Biochemist: What is the starting design, and how does it sit?

The target is the Pseudomonas cell division protein ZapA: MNLDDGVEVFSILGNEYSVKAPPGEQQALRQAFGMLERTLAQTKRSHPTLIGDRLLVLAALNLCQRQVELSQGHAHAMDQCKSRIDALVSRCSDTQD

The starting antibody Fv is: VH: QVQLVQSGAELKKPGSSVKVSCKASGYTLTLYETNWVKQAPGQGLEWIGRIYNFYGITHYNQDFKDKATLTVDKSTNTAYMELSSLRSEDTAVYYCARDDLLIIDDWGQGTLVTVSS VL: DIQMTQSPSTLSASVGDRVTITCKASENISSYLSWYQQKPGKAPKLLIYGASNLQTGVPSRFSGSGSGTDFTLTISSLQPDDFATYYCGQDGENPVTFGQGTKVEVK

Backbone model:
Amino acid sequence: MNLDDGVEVFSILGNEYSVKAPPGEQQALRQAFGMLERTLAQTKRSHPTLIGDRLLVLAALNLCQRQVELSQGHAHAMDQCKSRIDALVSRCSDTQD
Amino acid sequence: QVQLVQSGAELKKPGSSVKVSCKASGYTLTLYETNWVKQAPGQGLEWIGRIYNFYGITHYNQDFKDKATLTVDKSTNTAYMELSSLRSEDTAVYYCARDDLLIIDDWGQGTLVTVSS
Amino acid sequence: DIQMTQSPSTLSASVGDRVTITCKASENISSYLSWYQQKPGKAPKLLIYGASNLQTGVPSRFSGSGSGTDFTLTISSLQPDDFATYYCGQDGENPVTFGQGTKVEVK
């Protein structure tokens, strides 16, 4: 039970961290922690001999790569949507005049 | 929508090989791990291995280390499993399945491989 | 390797029954446990992940509990669509391992 204003305690690699979320963002913080914890567990599963800073860096690279791919995918989806809109507008112009 | 579509059923002779494809749509395959699972007729689920192309890592169940080879083709968003030196006990349905950070959440429809004389 | 043992292997039940299936891991797997449903000729379908989280699109009559080594799948009121084989599986350590399955069939 959290009695402090927005302070959450998380355990990562056997260490506890107290993190204060902005008001109304505690659920997002818990989701971010869950993603980090699962990414570390995946990385440890894939590289059983990695520990400490090397494990953390590799997990962080995984998360960064996912962000890069998501950003590229978002840009592509926006380009596809624009192309479909342009095609529709062009067809309407051709048929009206 | 996340979808995995596998290649069709195969009828093979002992000693030959087979390559099963698993085409992913709705996501970038190389951002996720891909598992392969065997289910022999009337049996449960047996993990073959997992590939994570981003780090170039493939992990095999020891029972399949000399049997299966897992690869990914990023340009076609397709994972592959090749089974070599086929024997009758390799007759099974083979599944590919997406792994999202320790969650096997989406499965292909399965590929029946039948090995008979 | 982490052995996953399900109980029971077969369960006869009627529509409306509360169904409980257990899964025991030979080692602590934290909460890296999933439950799957499989019907004949079909691929497994994820029901529960992280021991207790309901997958999107799965009816709320399904629930999971447990952590460490002892896990339970519960169907609060069995429906006709729920007659199937259920598997638990751990994905926290290599090799990934599954329980032997529990067939839920009409009484």

Structural biologist: All structures and binding effects here are computed predictions, not measurements. Numbering is sequential along each chain. The Fv rests on a helical surface, where target R45 forms salt bridges with heavy-chain E33 and D99 and light-chain D91. Heavy-chain D100 pairs with target R66, while heavy-chain L101 and L102 lie around target Q42.

Biochemist: Heavy-chain L29F with light-chain D91G and G92L: good or bad for binding?

Structural biologist: Neither; predicted binding holds steady, so the parent sequence stays. Light-chain G91 loses the salt bridge to target R45 but keeps the backbone hydrogen bond, suggesting that this acid is dispensable. Light-chain L92 only grazes the target, and heavy-chain 29 makes no lasting contact either way.

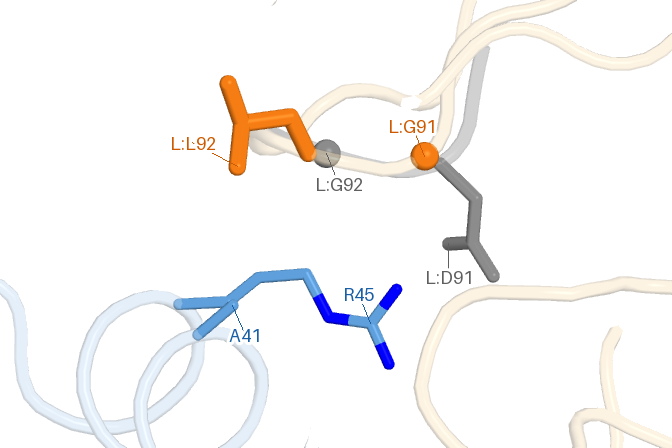
Light-chain D91G and G92L near target A41 and R45, with old side chains gray, new ones orange and target residues blue. Dashes in these pictures mark polar contacts in a single prediction; some don't hold up in repeat predictions, and the text doesn't count them.

Biochemist: Will heavy-chain L31V and D99E with light-chain D91G and G92L engage ZapA more strongly?

Structural biologist: Yes, more strongly in the prediction, and this becomes the parent sequence. Heavy-chain V31 trades target Q65 for R66 and L70 while keeping E69, which gains a hydrogen bond from heavy-chain T30. Heavy-chain E99 still pairs with target R45. The light-chain pair appeared in a neutral variant, so the heavy-chain substitutions are likelier causes, perhaps because compact valine seats the loop better.

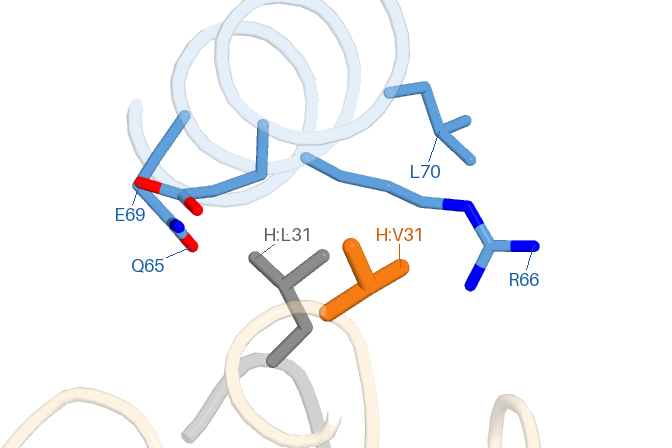
Heavy-chain L31V beside target Q65, R66, E69 and L70.

Biochemist: Is heavy-chain L101R and I103Y with light-chain Y32D a downgrade?

Structural biologist: Yes, a large predicted downgrade, with no reliable placement. Heavy-chain L101 and I103 normally lean on target R38, and light-chain Y32 on target A41. An arginine facing target R38 and R66 would plausibly be repelled.

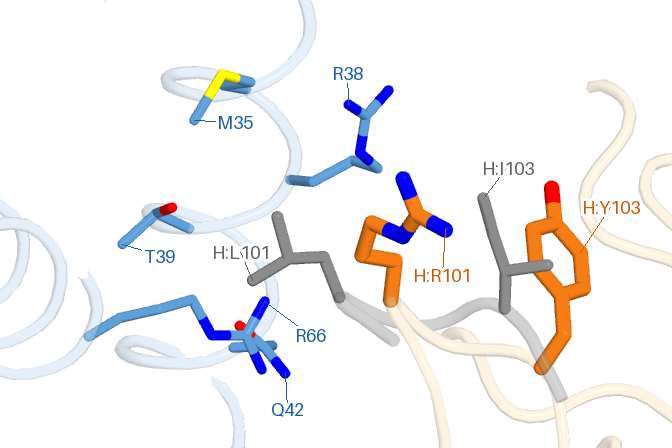
Heavy-chain L101R and I103Y with target R38, Q42 and R66.

Biochemist: Is the variant with heavy-chain T30N, E99K and D100A plus light-chain Y32R tighter or looser?

Structural biologist: Far looser, as modelled, and its position is uncertain. It removes acids that pair with target R45 and R66 and adds positive charges, probably a poor match for this arginine-rich surface.

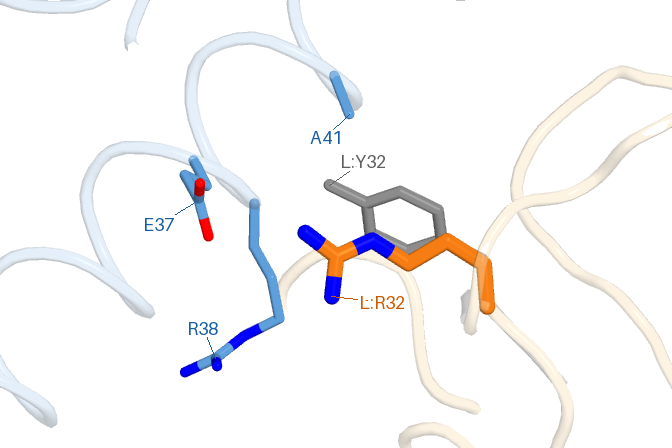
Light-chain Y32R, laid onto the earlier pose, near target E37, R38 and A41.

Biochemist: Heavy-chain Y52D and F54L with light-chain N94D: good idea or bad?

Structural biologist: Good; predicted affinity rises, and all three carry forward. Heavy-chain 52 loses a hydrogen bond to target S46, and heavy-chain 54 keeps target Q65 but leaves E69. Those losses don't explain the gain. Light-chain 94 still rests against target R45, where its new negative charge may help.

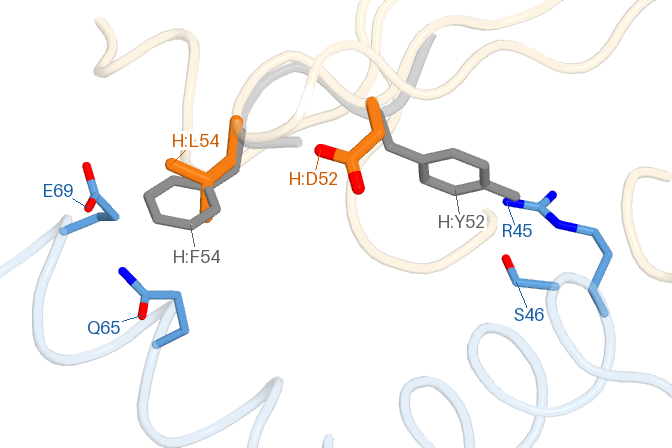
Heavy-chain F54L and Y52D with target R45, S46, Q65 and E69.

Biochemist: Will heavy-chain Y32Q and E33Q with light-chain Y32W and G91Q strengthen binding?

Structural biologist: No, it is predicted to weaken. Heavy-chain 33 exchanges its salt bridge to target R45 for hydrogen bonds to Q42 and R45. Light-chain W32 spreads beyond target A41 onto E37 and R38, but broader contact may not repay the lost charge pairing.

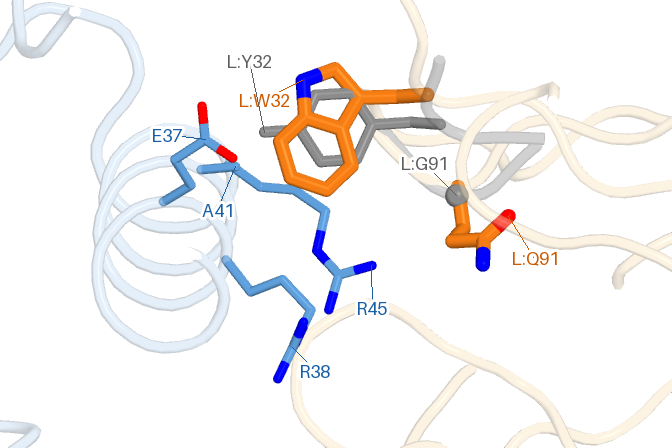
Light-chain Y32W and G91Q beside target E37, R38, A41 and R45.

Biochemist: Should heavy-chain L54F and T58P with light-chain D94N count as a downgrade?

Structural biologist: Yes, a steep one in the prediction, which finds no convincing pose. Two substitutions restore starting residues that touch target Q65 and R45. Heavy-chain T58 has no stable contact, but proline there could distort the loop; the reversions may also contribute.

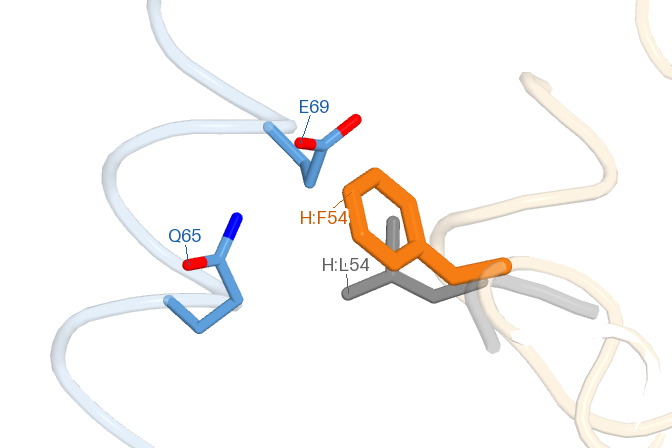
Heavy-chain L54F, overlaid on the earlier pose, with target Q65 and E69.

Biochemist: Tighter or looser with heavy-chain L54R, Y55P and E99D?

Structural biologist: Looser, by prediction. Heavy-chain R54 still meets target Q65, and heavy-chain D99 still pairs with target R45, while the proline loses only a faint touch on Q65. The contacts explain little; added positive charge or altered loop shape might matter.

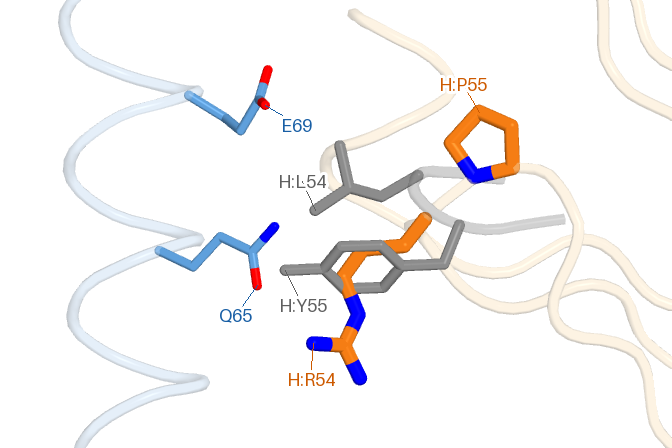
Heavy-chain L54R and Y55P near target Q65 and E69.

Biochemist: Are heavy-chain T30V, L54I and L102R a good idea?

Structural biologist: A bad one; computed binding drops sharply, leaving no dependable pose. Valine lacks the hydroxyl that suits heavy-chain T30 to hydrogen bonding with target E69. Arginine replaces a leucine nestled against target A41, Q42 and R45, probably bringing crowding and repulsion.

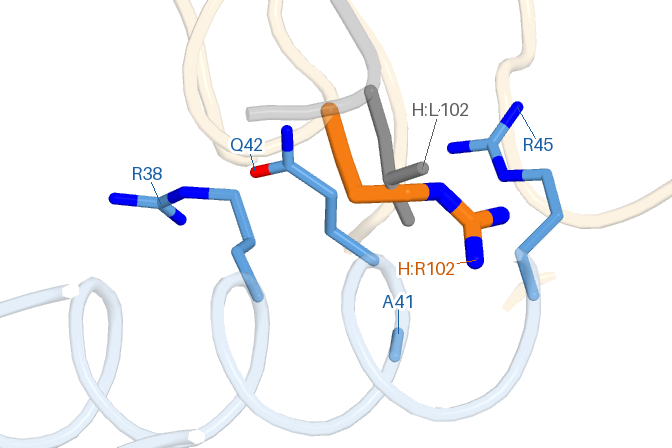
Heavy-chain L102R with target R38, A41, Q42 and R45.

Biochemist: Will heavy-chain L29F with light-chain Y32F and V96T grip more strongly?

Structural biologist: Yes, a stronger grip is predicted, making this the parent sequence. Light-chain F32 keeps target A41 and adds R38, so shedding the hydroxyl may let the ring settle better. Neither other position contacts the target consistently, before or after, though indirect effects remain possible.

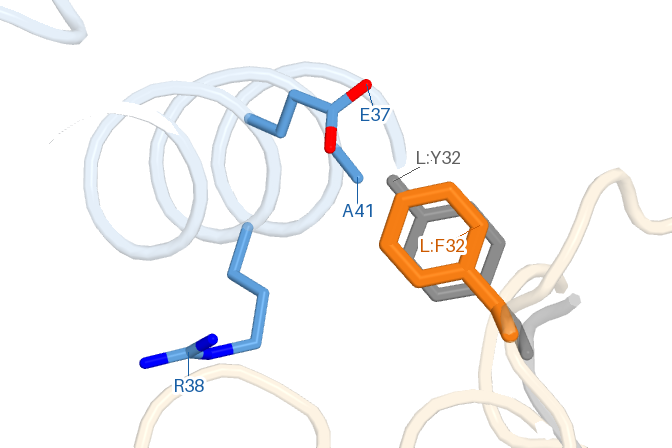
Light-chain Y32F beside target E37, R38 and A41.

Biochemist: Would heavy-chain T30I and L102T with light-chain F32H be a step down?

Structural biologist: Yes, a predicted step down. Heavy-chain I30 touches target E69 without the hydrogen bond, heavy-chain T102 no longer reaches target R45, and light-chain H32 merely brushes target E37 and A41. Hydrogen bonds to target Q42 and R38 also disappear elsewhere, suggesting a generally slacker fit.

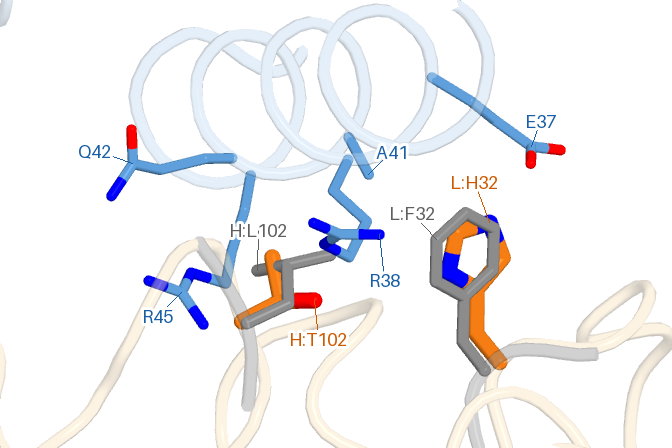
Heavy-chain L102T and light-chain F32H with target E37, R38, A41, Q42 and R45.

Biochemist: Do heavy-chain V31Q, R50Q and L101E with light-chain F32V bind tighter or looser?

Structural biologist: Much looser in the model, with no trustworthy placement. Heavy-chain V31 and L101 and light-chain F32 supply nonpolar contact around target R38, A41, R66 and L70. Glutamate might seem suited to the arginines, but their hydrocarbon stems may prefer leucine.

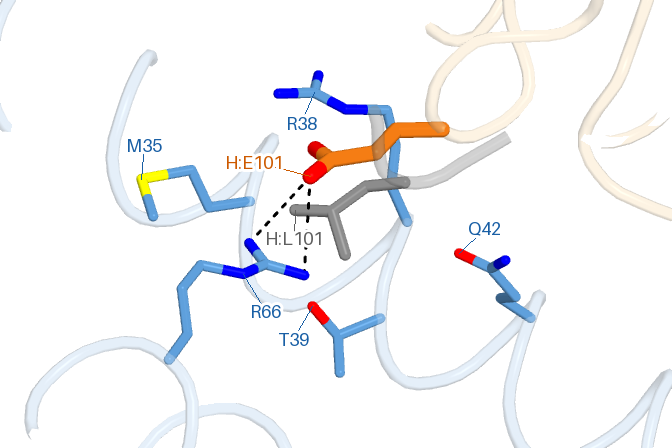
Heavy-chain L101E near target R38, Q42 and R66.

Biochemist: Heavy-chain T30R, H59N and L102Q with light-chain F32G: good or bad?

Structural biologist: Bad; expected binding falls steeply, and the pose is unresolved. Heavy-chain L102 and light-chain F32 both cover target A41 in the parent sequence. Making one polar and stripping the other's ring plausibly dismantles that patch.

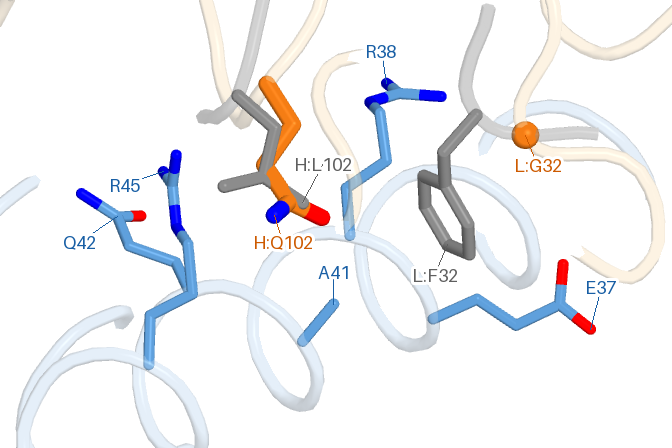
Heavy-chain L102Q and light-chain F32G around target R38, A41 and R45.

Biochemist: Will heavy-chain T28Y, V31N and R50Y with light-chain L92Q engage more strongly?

Structural biologist: No, far less strongly, as computed. Heavy-chain Y50 removes a like charge beside target R45 and hydrogen bonds to S46, while heavy-chain Y28 settles onto target L70 and G73. However, heavy-chain N31 loses target L70, and heavy-chain L101 loses its backbone hydrogen bond to target R38. These losses may dominate, though they hardly explain so large a drop.

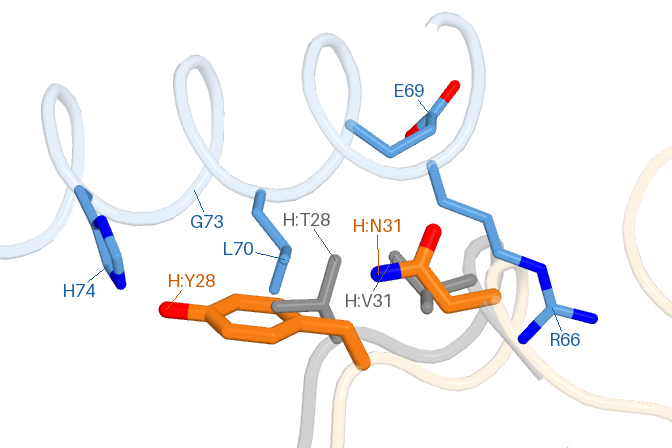
Heavy-chain V31N and T28Y with target R66, E69, L70 and G73.

Biochemist: Is the heavy-chain L54P, D100T and L102I variant a downgrade?

Structural biologist: Yes, a major predicted downgrade, without a credible pose. Threonine cannot preserve the salt bridge from heavy-chain D100 to target R66, and proline may reshape the loop facing target Q65 and E69. The isoleucine's share is unclear.

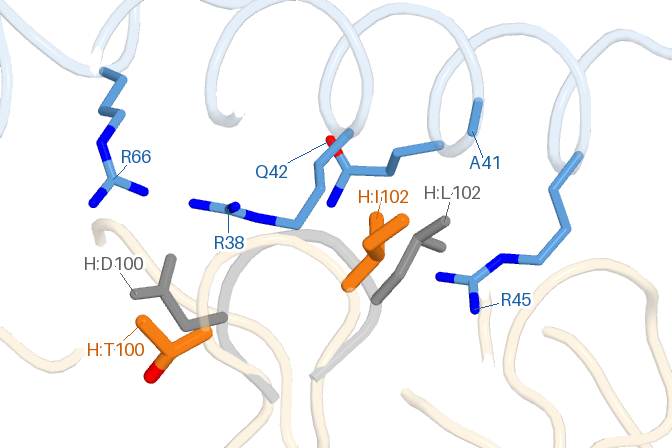
Heavy-chain L102I and D100T, laid onto the earlier pose, near target A41, Q42, R45 and R66.

Biochemist: Tighter or looser with heavy-chain T28N, L102I and I103F plus light-chain F32L?

Structural biologist: Looser, the prediction says. Heavy-chain N28 gains a hydrogen bond to the backbone of target E69, and heavy-chain I102 adds target R38. Yet light-chain L32 only skims target R38 and A41, where phenylalanine sits firmly, which may outweigh those gains.

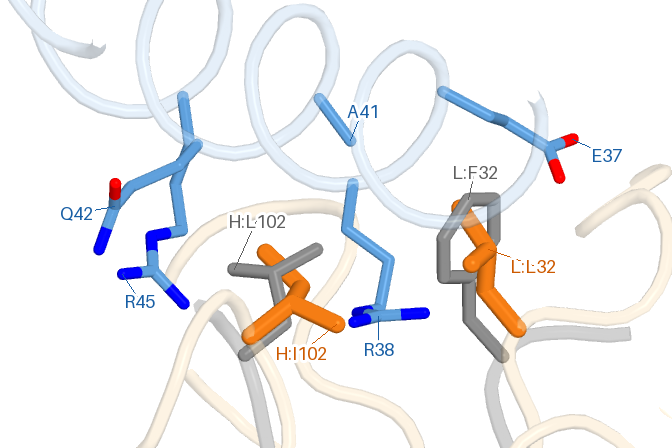
Heavy-chain L102I and light-chain F32L with target E37, R38, A41, Q42 and R45.

Biochemist: Which design comes out best?

Structural biologist: The one combining heavy-chain L29F, L31V, Y52D, F54L and D99E with light-chain Y32F, D91G, G92L, N94D and V96T. Its predicted binding is far better than the starting design's, with moderate confidence in the interface.

Its sequence is: VH: QVQLVQSGAELKKPGSSVKVSCKASGYTFTVYETNWVKQAPGQGLEWIGRIDNLYGITHYNQDFKDKATLTVDKSTNTAYMELSSLRSEDTAVYYCAREDLLIIDDWGQGTLVTVSS VL: DIQMTQSPSTLSASVGDRVTITCKASENISSFLSWYQQKPGKAPKLLIYGASNLQTGVPSRFSGSGSGTDFTLTISSLQPDDFATYYCGQGLEDPTTFGQGTKVEVK

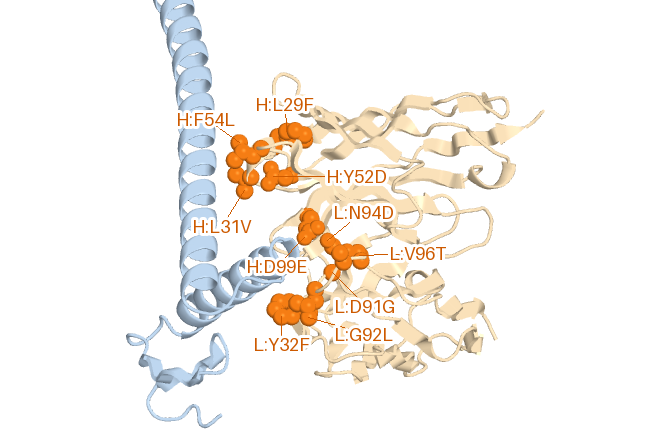
The whole final complex, with the target pale blue, the binder pale orange and side chains that differ from the start as orange spheres.

Biochemist: So what does ZapA want from a binder?

Structural biologist: The predictions favor acids facing its arginines: heavy-chain E33 and E99 and light-chain D94 at target R45, and heavy-chain D100 at target R66. Alongside these, they favor nonpolar cover from heavy-chain L101, L102 and I103 and light-chain F32 around target R38 and A41. Compact heavy-chain V31 suits target R66, E69 and L70, with heavy-chain T30 hydrogen bonding to E69.

Because the substitutions come in groups, each preference is an inference. Still, the predictions argue against adding positive charge near these arginines, neutralizing the heavy-chain acids that pair with them, putting proline in heavy-chain CDR2, or replacing the central leucines and light-chain phenylalanine with smaller or polar residues.